The target, the FXSXX-COOH protein from Pseudonocardiaceae: MATTARQSDHHVDIVSGELVREFQDVLPISTVTDVVAIARHDLEGQIVPEALQEMLHRLAHHRLSALPGSHR

The starting design, a minibinder of 90 residues: SSLKVGIKAKRELDKNGNLVFDVKVESESEKAEDIRELLSRILAYAKEYTLEQMVKLVPNVLEIFFGPKIKVLYAEKKESGEYVIDLEVN

Here is the predicted structure of the unmutated complex.
């Protein structure tokens, strides 16, 4: 694990909160948080923390938008 | 039918001396310029500047535009330092 757990948790928490607020009316909250966690795992070791929040948000948002009934 | 995307990327210094990536996207997709712009920003933040890292990161960026069915067909880091990555998107 190249990223410290503290940094990873902070970015996941921020992005999860943003996307829960956006998708909570159309997707279960647990689905949103699971998609964010999986996207975080997929990015592990690829980018430095300074850009992780943007990339995580963009990737997770795209995946959530591709789920049925997830228009926002 | 499948879509081909060709990525050429090389680290450069901009006019202010900042390290950036000069990215060229060869694709019939209308999204090519948006891909070029996002890649040029994101690749500058890659954890490592190796071919192995580029072949992991570039498909994740392309997923934002196309979805997850992306194959790397060819990848090379030239002696010049230029990365060449050819992908197929479905």
């Amino acid at each position: 694990m190249a990223t410290t757990a503290r940094q990873s948790d902070h970015h996941v928490d921020i992005v999860s909160g943003e996307l829960v607020r956006e998708f909570q009316d159309v997707l279960p909250i647990s689905t949103v948080t699971d998609v964010v966690a999986i996207a975080r795992h997929d990015l592990e070791g690829q980018i430095v923390p300074e850009a992780l929040q943007e990339m995580l948000h963009r990737l997770a948002h795209h995946r959530l938008s591709a789920l049925p009934g997830s228009h926002r | 039918s499948s879509l081909k995307v060709g990525i050429k990327a090389k680290r450069e210094l901009d006019k202010n001396g900042n390290l950036v990536f000069d990215v060229k996207v060869e694709s019939e997709s209308e999204k090519a310029e948006d891909i070029r712009e996002l890649l040029s920003r994101i690749l500058a933040y890659a954890k490592e500047y190796t071919l192995e890292q580029m072949v992991k990161l570039v498909p994740n960026v392309l997923e934002i535009f196309f979805g997850p069915k992306i194959k790397v067909l060819y990848a090379e880091k030239k002696e010049s330092g230029e990365y060449v990555i050819d992908l197929e998107v479905n």

The site consists of a target loop, including Q46, I47 and V48, and the helices beside it. Binder loop residues Y45 and K47 form backbone hydrogen bonds with target V48 and Q46, respectively. From the binder's first helix, R41 forms a salt bridge with target E54. From its second, I64 rests against target M55, R58 and L59, while E63 pairs with target R63.

All structures and binding effects described here are computed rather than measured. Each mutant carries replacements in the binder and is compared with the parent sequence, meaning the best design up to that point.

What does A to N at position 44 do? The mutant is expected to be a stronger binder and becomes the parent sequence. Neither residue at this loop position holds a steady contact with the target. Nearby, binder Y45 gains a hydrogen bond to target E54, and binder A46 takes its place against target V48, so the benefit may come from a rearranged loop.

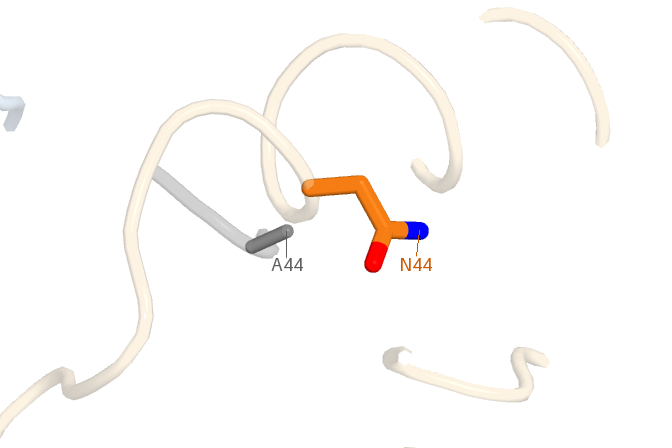
A to N at position 44, with the old side chain gray and the new one orange; target residues, blue in close-ups, are too distant to appear here. Here and below, any dashes link polar atoms that lie close in one sampled model; the text counts only contacts that most of the models share.

How does N to L at position 60 fare? A stronger binder is expected, and the replacement is kept. On the second helix, asparagine touches target L43 and L59 and hydrogen bonds to Q46, whereas leucine lies against target D42 and L43. A good nonpolar fit beside L43 may be worth more than the lost hydrogen bond.

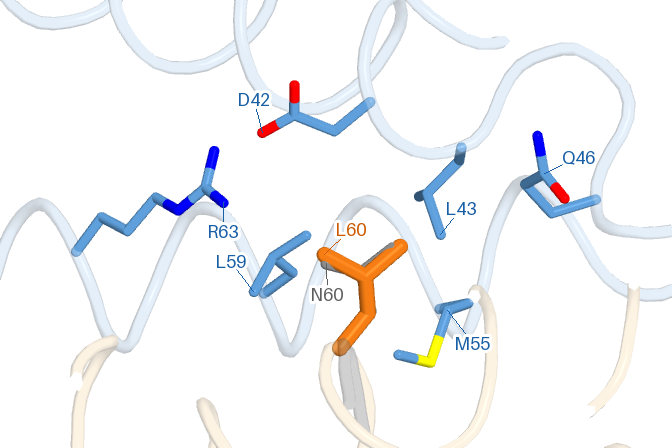
N to L at position 60, with target D42, L43, Q46 and L59.

What follows from Y to G at position 45? This mutant is expected to be a weaker binder, so tyrosine stays. Tyrosine's contacts with target E50 and A51 and its hydrogen bond to E54 give way to a glancing touch on target V48. Binder L38, R41 and L60 also lose packing, suggesting that flexible glycine unsettles the loop and its surroundings.

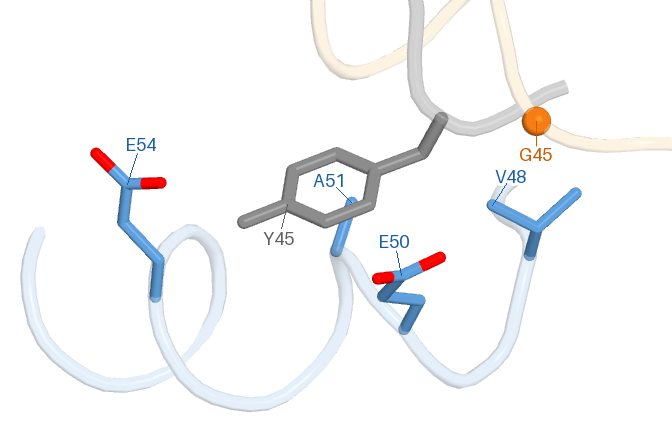
Y to G at position 45, with target V48, E50, A51 and E54.

Does E to D at position 63 matter? The result is expected to be a much weaker binder and is set aside. Both residues touch target L59, form a backbone hydrogen bond with H62 and make a salt bridge with R63, while binder L60 shifts from target D42 to Q46. The shorter side chain might strain the pairing, but the contacts do not explain so large a loss.

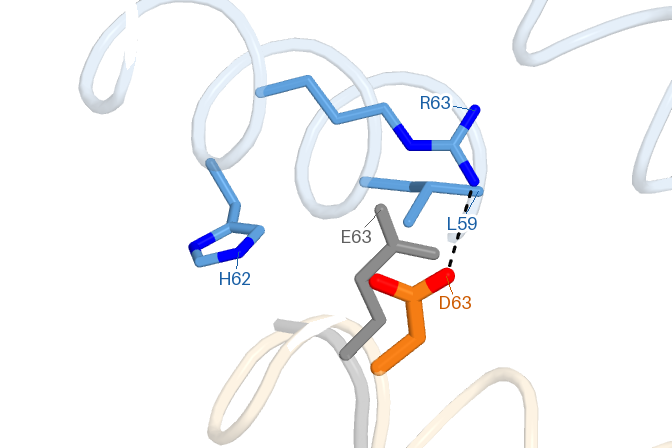
E to D at position 63, with target L59, H62 and R63.

What about L to I at position 60? A much weaker binder is expected, and leucine remains. Isoleucine still meets target L43 but exchanges D42 for Q46 and M55. The two side chains are equal in size, so shape probably matters: isoleucine branches closer to the backbone and may sit less comfortably on this helix.

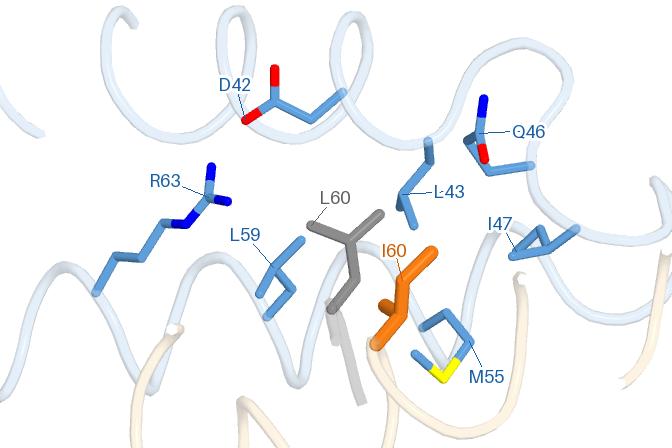
L to I at position 60, with target D42, L43, Q46 and M55.

Where does Y to P at position 45 lead? The mutant is expected to be a stronger binder and takes over as the parent sequence. Proline gives up tyrosine's contacts with target E50, A51 and E54 and only grazes V48. However, binder I42 gains a backbone hydrogen bond with target V48, binder N44 settles against that same valine, and binder L38 moves from target R58 to M55, although binder R41 and K56 lose some packing. Since glycine sheds the same tyrosine contacts, the likely difference is that rigid proline holds the loop in a useful shape.

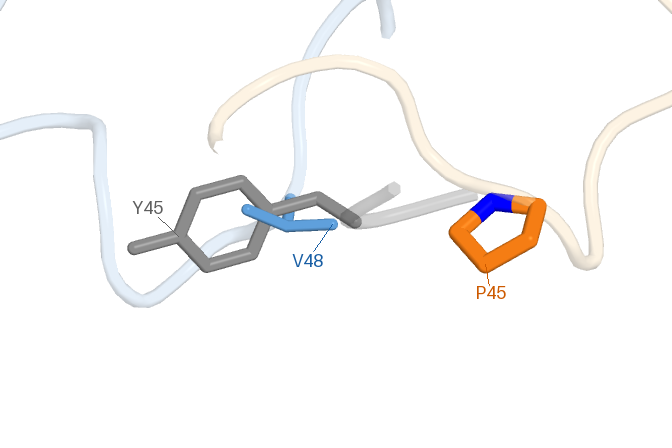
Y to P at position 45, with target V48 and the old binder superimposed on the new pose.

How does R to K at position 36 compare? Predicted binding is about the same, and the parent sequence stands. This first-helix position keeps its positive charge, and neither side chain has a lasting contact with the target.

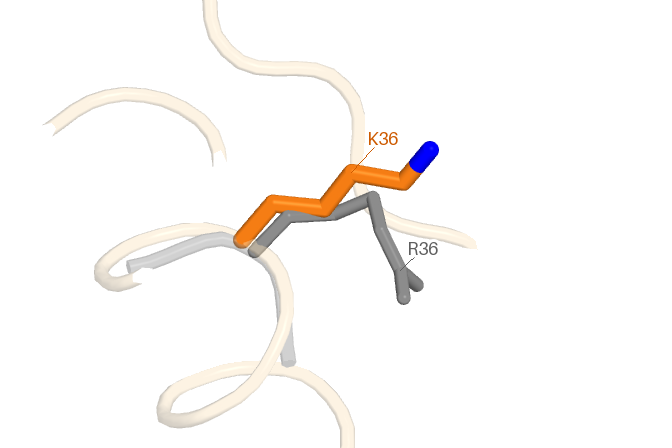
R to K at position 36, with no target residue near enough to show.

What comes of L to F at position 57? This is expected to be a much weaker binder, so leucine is retained. Both side chains reach from the second helix to target Q46 and I47. The unchanged partners leave the loss unexplained, though a bulky, rigid ring may fit poorly against this loop.

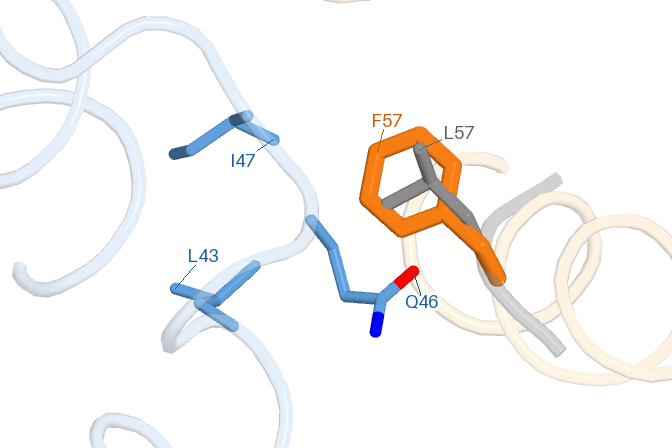
L to F at position 57, with target L43, Q46 and I47.

What is the effect of I to A at position 64? The expectation is a much weaker binder, and the replacement is dropped. Isoleucine spans target M55, R58 and L59, while alanine reaches only R58. Its methyl group is probably too small to cover the nonpolar patch of M55 and L59.

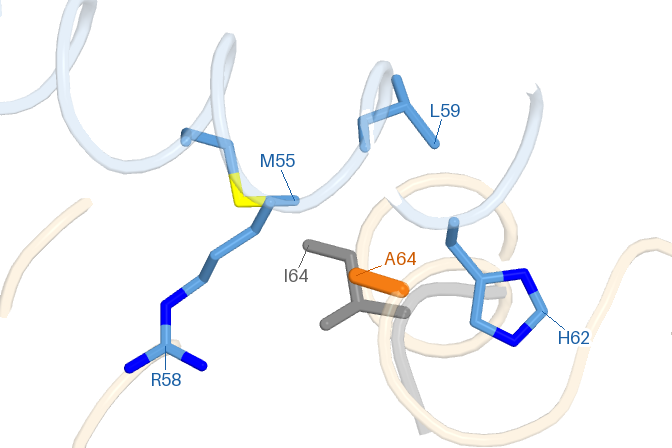
I to A at position 64, with target M55, R58, L59 and H62.

How does N to L at position 44 turn out? A weaker binder is expected, so asparagine stays. Asparagine touches target V48, and leucine extends that contact to Q46 and I47. With asparagine favored over both alanine and leucine, its polarity or its tolerance of unusual backbone angles may count for more than extra packing.

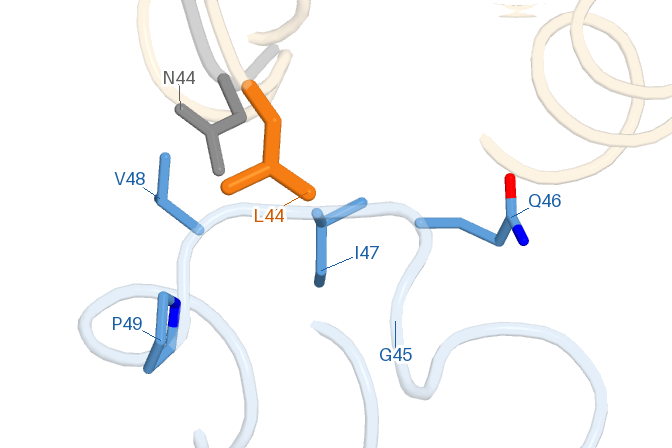
N to L at position 44, with target Q46, I47 and V48.

What happens with I to V at position 42, L to M at position 43, A to K at position 46 and P to K at position 59 together? This mutant is expected to be a stronger binder, and all four replacements enter the parent sequence. Binder V42 keeps isoleucine's contacts with target I47, A51 and M55 and the backbone hydrogen bond with V48. Position 43 still just brushes target V48, and positions 46 and 59 have no steady target partner before or after. Binder K56 gains contact with target D42, while binder L57 leaves target Q46 and I47. Removing a proline may steady the second helix, but no single replacement can be credited.

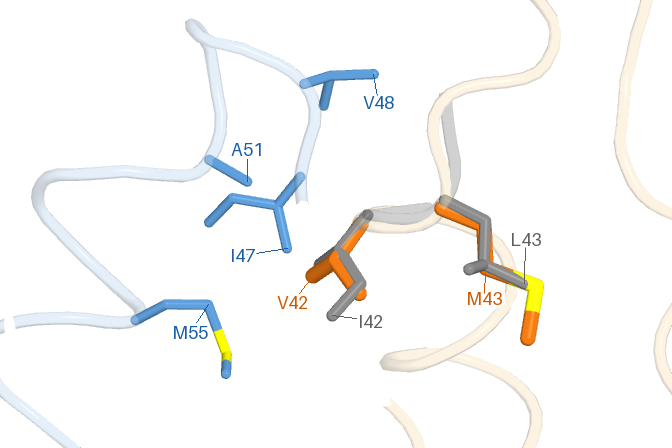
I to V at position 42 and L to M at position 43, with target I47, V48, A51 and M55.

What does Y to W at position 49 bring? It is expected to give a weaker binder and is not carried forward. Both rings lie against target Q46, but only tyrosine hydrogen bonds to that residue's backbone. Losing the hydroxyl plausibly removes a tie between the binder and target loops.

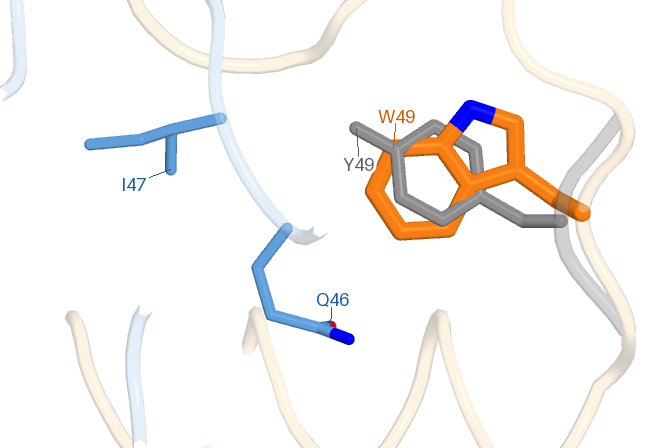
Y to W at position 49, with target Q46 and I47.

Does L to V at position 38 change anything? Binding is expected to be much the same, and leucine stays. Either side chain reaches target M55 from the first helix, so the smaller nonpolar group seems sufficient.

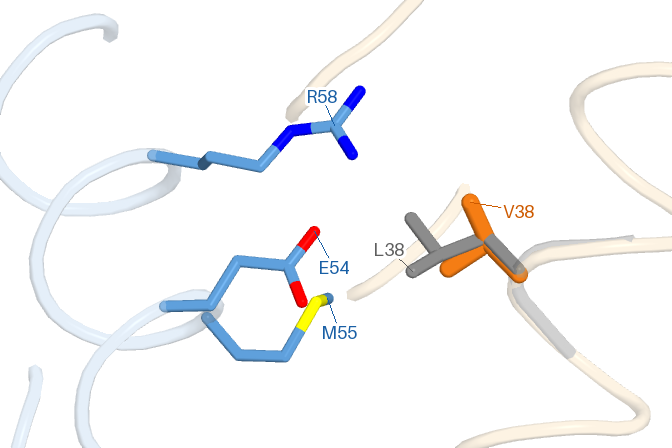
L to V at position 38, with target E54, M55 and R58.

How does a mutant fare with R to K at position 36, L to D at position 60, K to L at position 77 and E to P at position 79? It is expected to be a much weaker binder, and none of these replacements is kept. Of the four positions, only 60 steadily contacts the target. Where leucine rests against target D42, aspartate puts a negative charge near that acidic residue, although it also touches target L59 and forms a salt bridge with R63. Binder K56 gains a salt bridge with target D42, and binder K47 and L57 gain packing. Charge repulsion and the loss of leucine are plausible causes, but the other replacements may contribute.

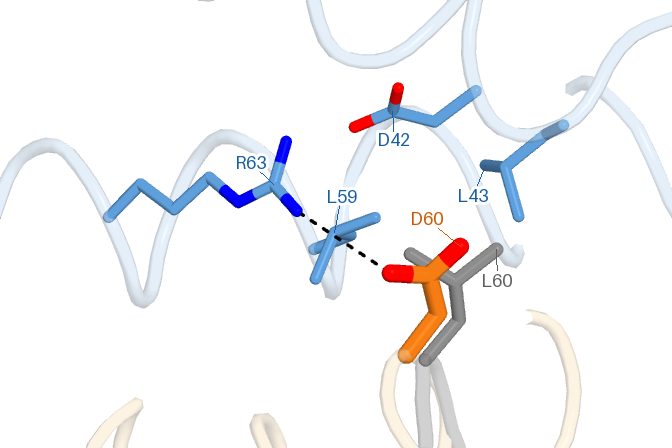
L to D at position 60, with target D42, L43, L59 and R63.

What results from K to Q at position 56? An about equally strong binder is expected, leaving the parent sequence as it is. Lysine lies against target D42, whereas glutamine only skims D42 and Q46, suggesting that the lysine contact contributes little.

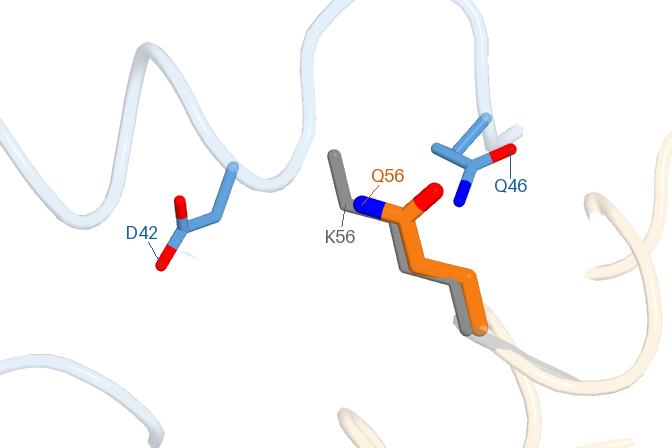
K to Q at position 56, with target D42 and Q46.

What does K to A at position 56 do? Predicted binding again stays about level, and lysine is retained. Alanine loses the contact with target D42 and scarcely reaches Q46. Neither length nor positive charge appears essential here.

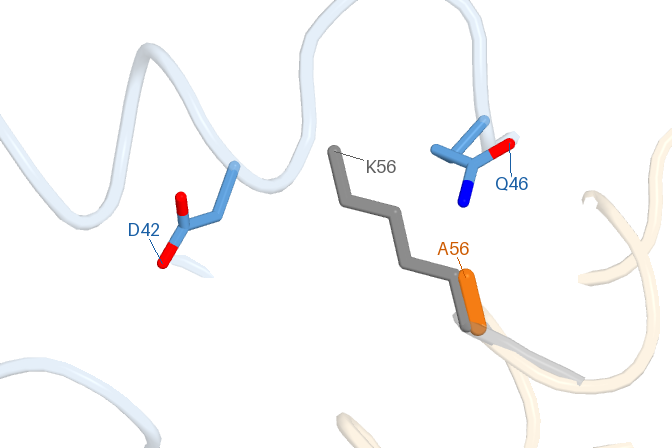
K to A at position 56, with target D42 and Q46.

The best design overall is expected to be a much stronger binder than the starting one. It carries the new residues V42, M43, N44, P45, K46, K59 and L60 in this sequence: SSLKVGIKAKRELDKNGNLVFDVKVESESEKAEDIRELLSRVMNPKKEYTLEQMVKLVKLVLEIFFGPKIKVLYAEKKESGEYVIDLEVN

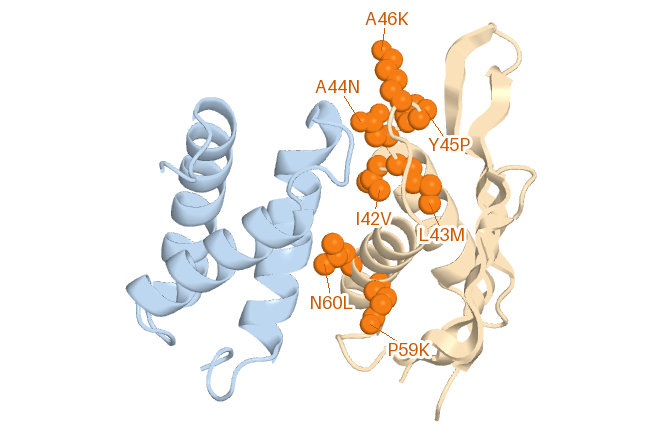
The final complex, with the target pale blue, the binder pale orange and the side chains that differ from the start shown as orange spheres.

Against the target's helices, the predictions favor closely fitting side chains: leucine at binder position 60 beside target D42, a substantial nonpolar residue such as isoleucine at 64 over target M55 and L59, and glutamate at 63 reaching target R63. Binder R41 keeps its salt bridge with target E54, though its importance is untested.

Along the target's loop, they favor a branched nonpolar residue at binder position 42, with its backbone bonded to target V48, along with asparagine at 44 and proline at 45, which probably shape the binder's loop. Tyrosine at 49 supplies a hydrogen bond to the backbone of target Q46. Binder positions 36, 38 and 56 tolerate the single replacements tried.

The predictions argue against leucine at binder position 44, glycine at 45, larger rings at 49 and 57, and shorter side chains at 63 and 64. At position 60, they disfavor isoleucine and, less certainly, a negative charge facing target D42.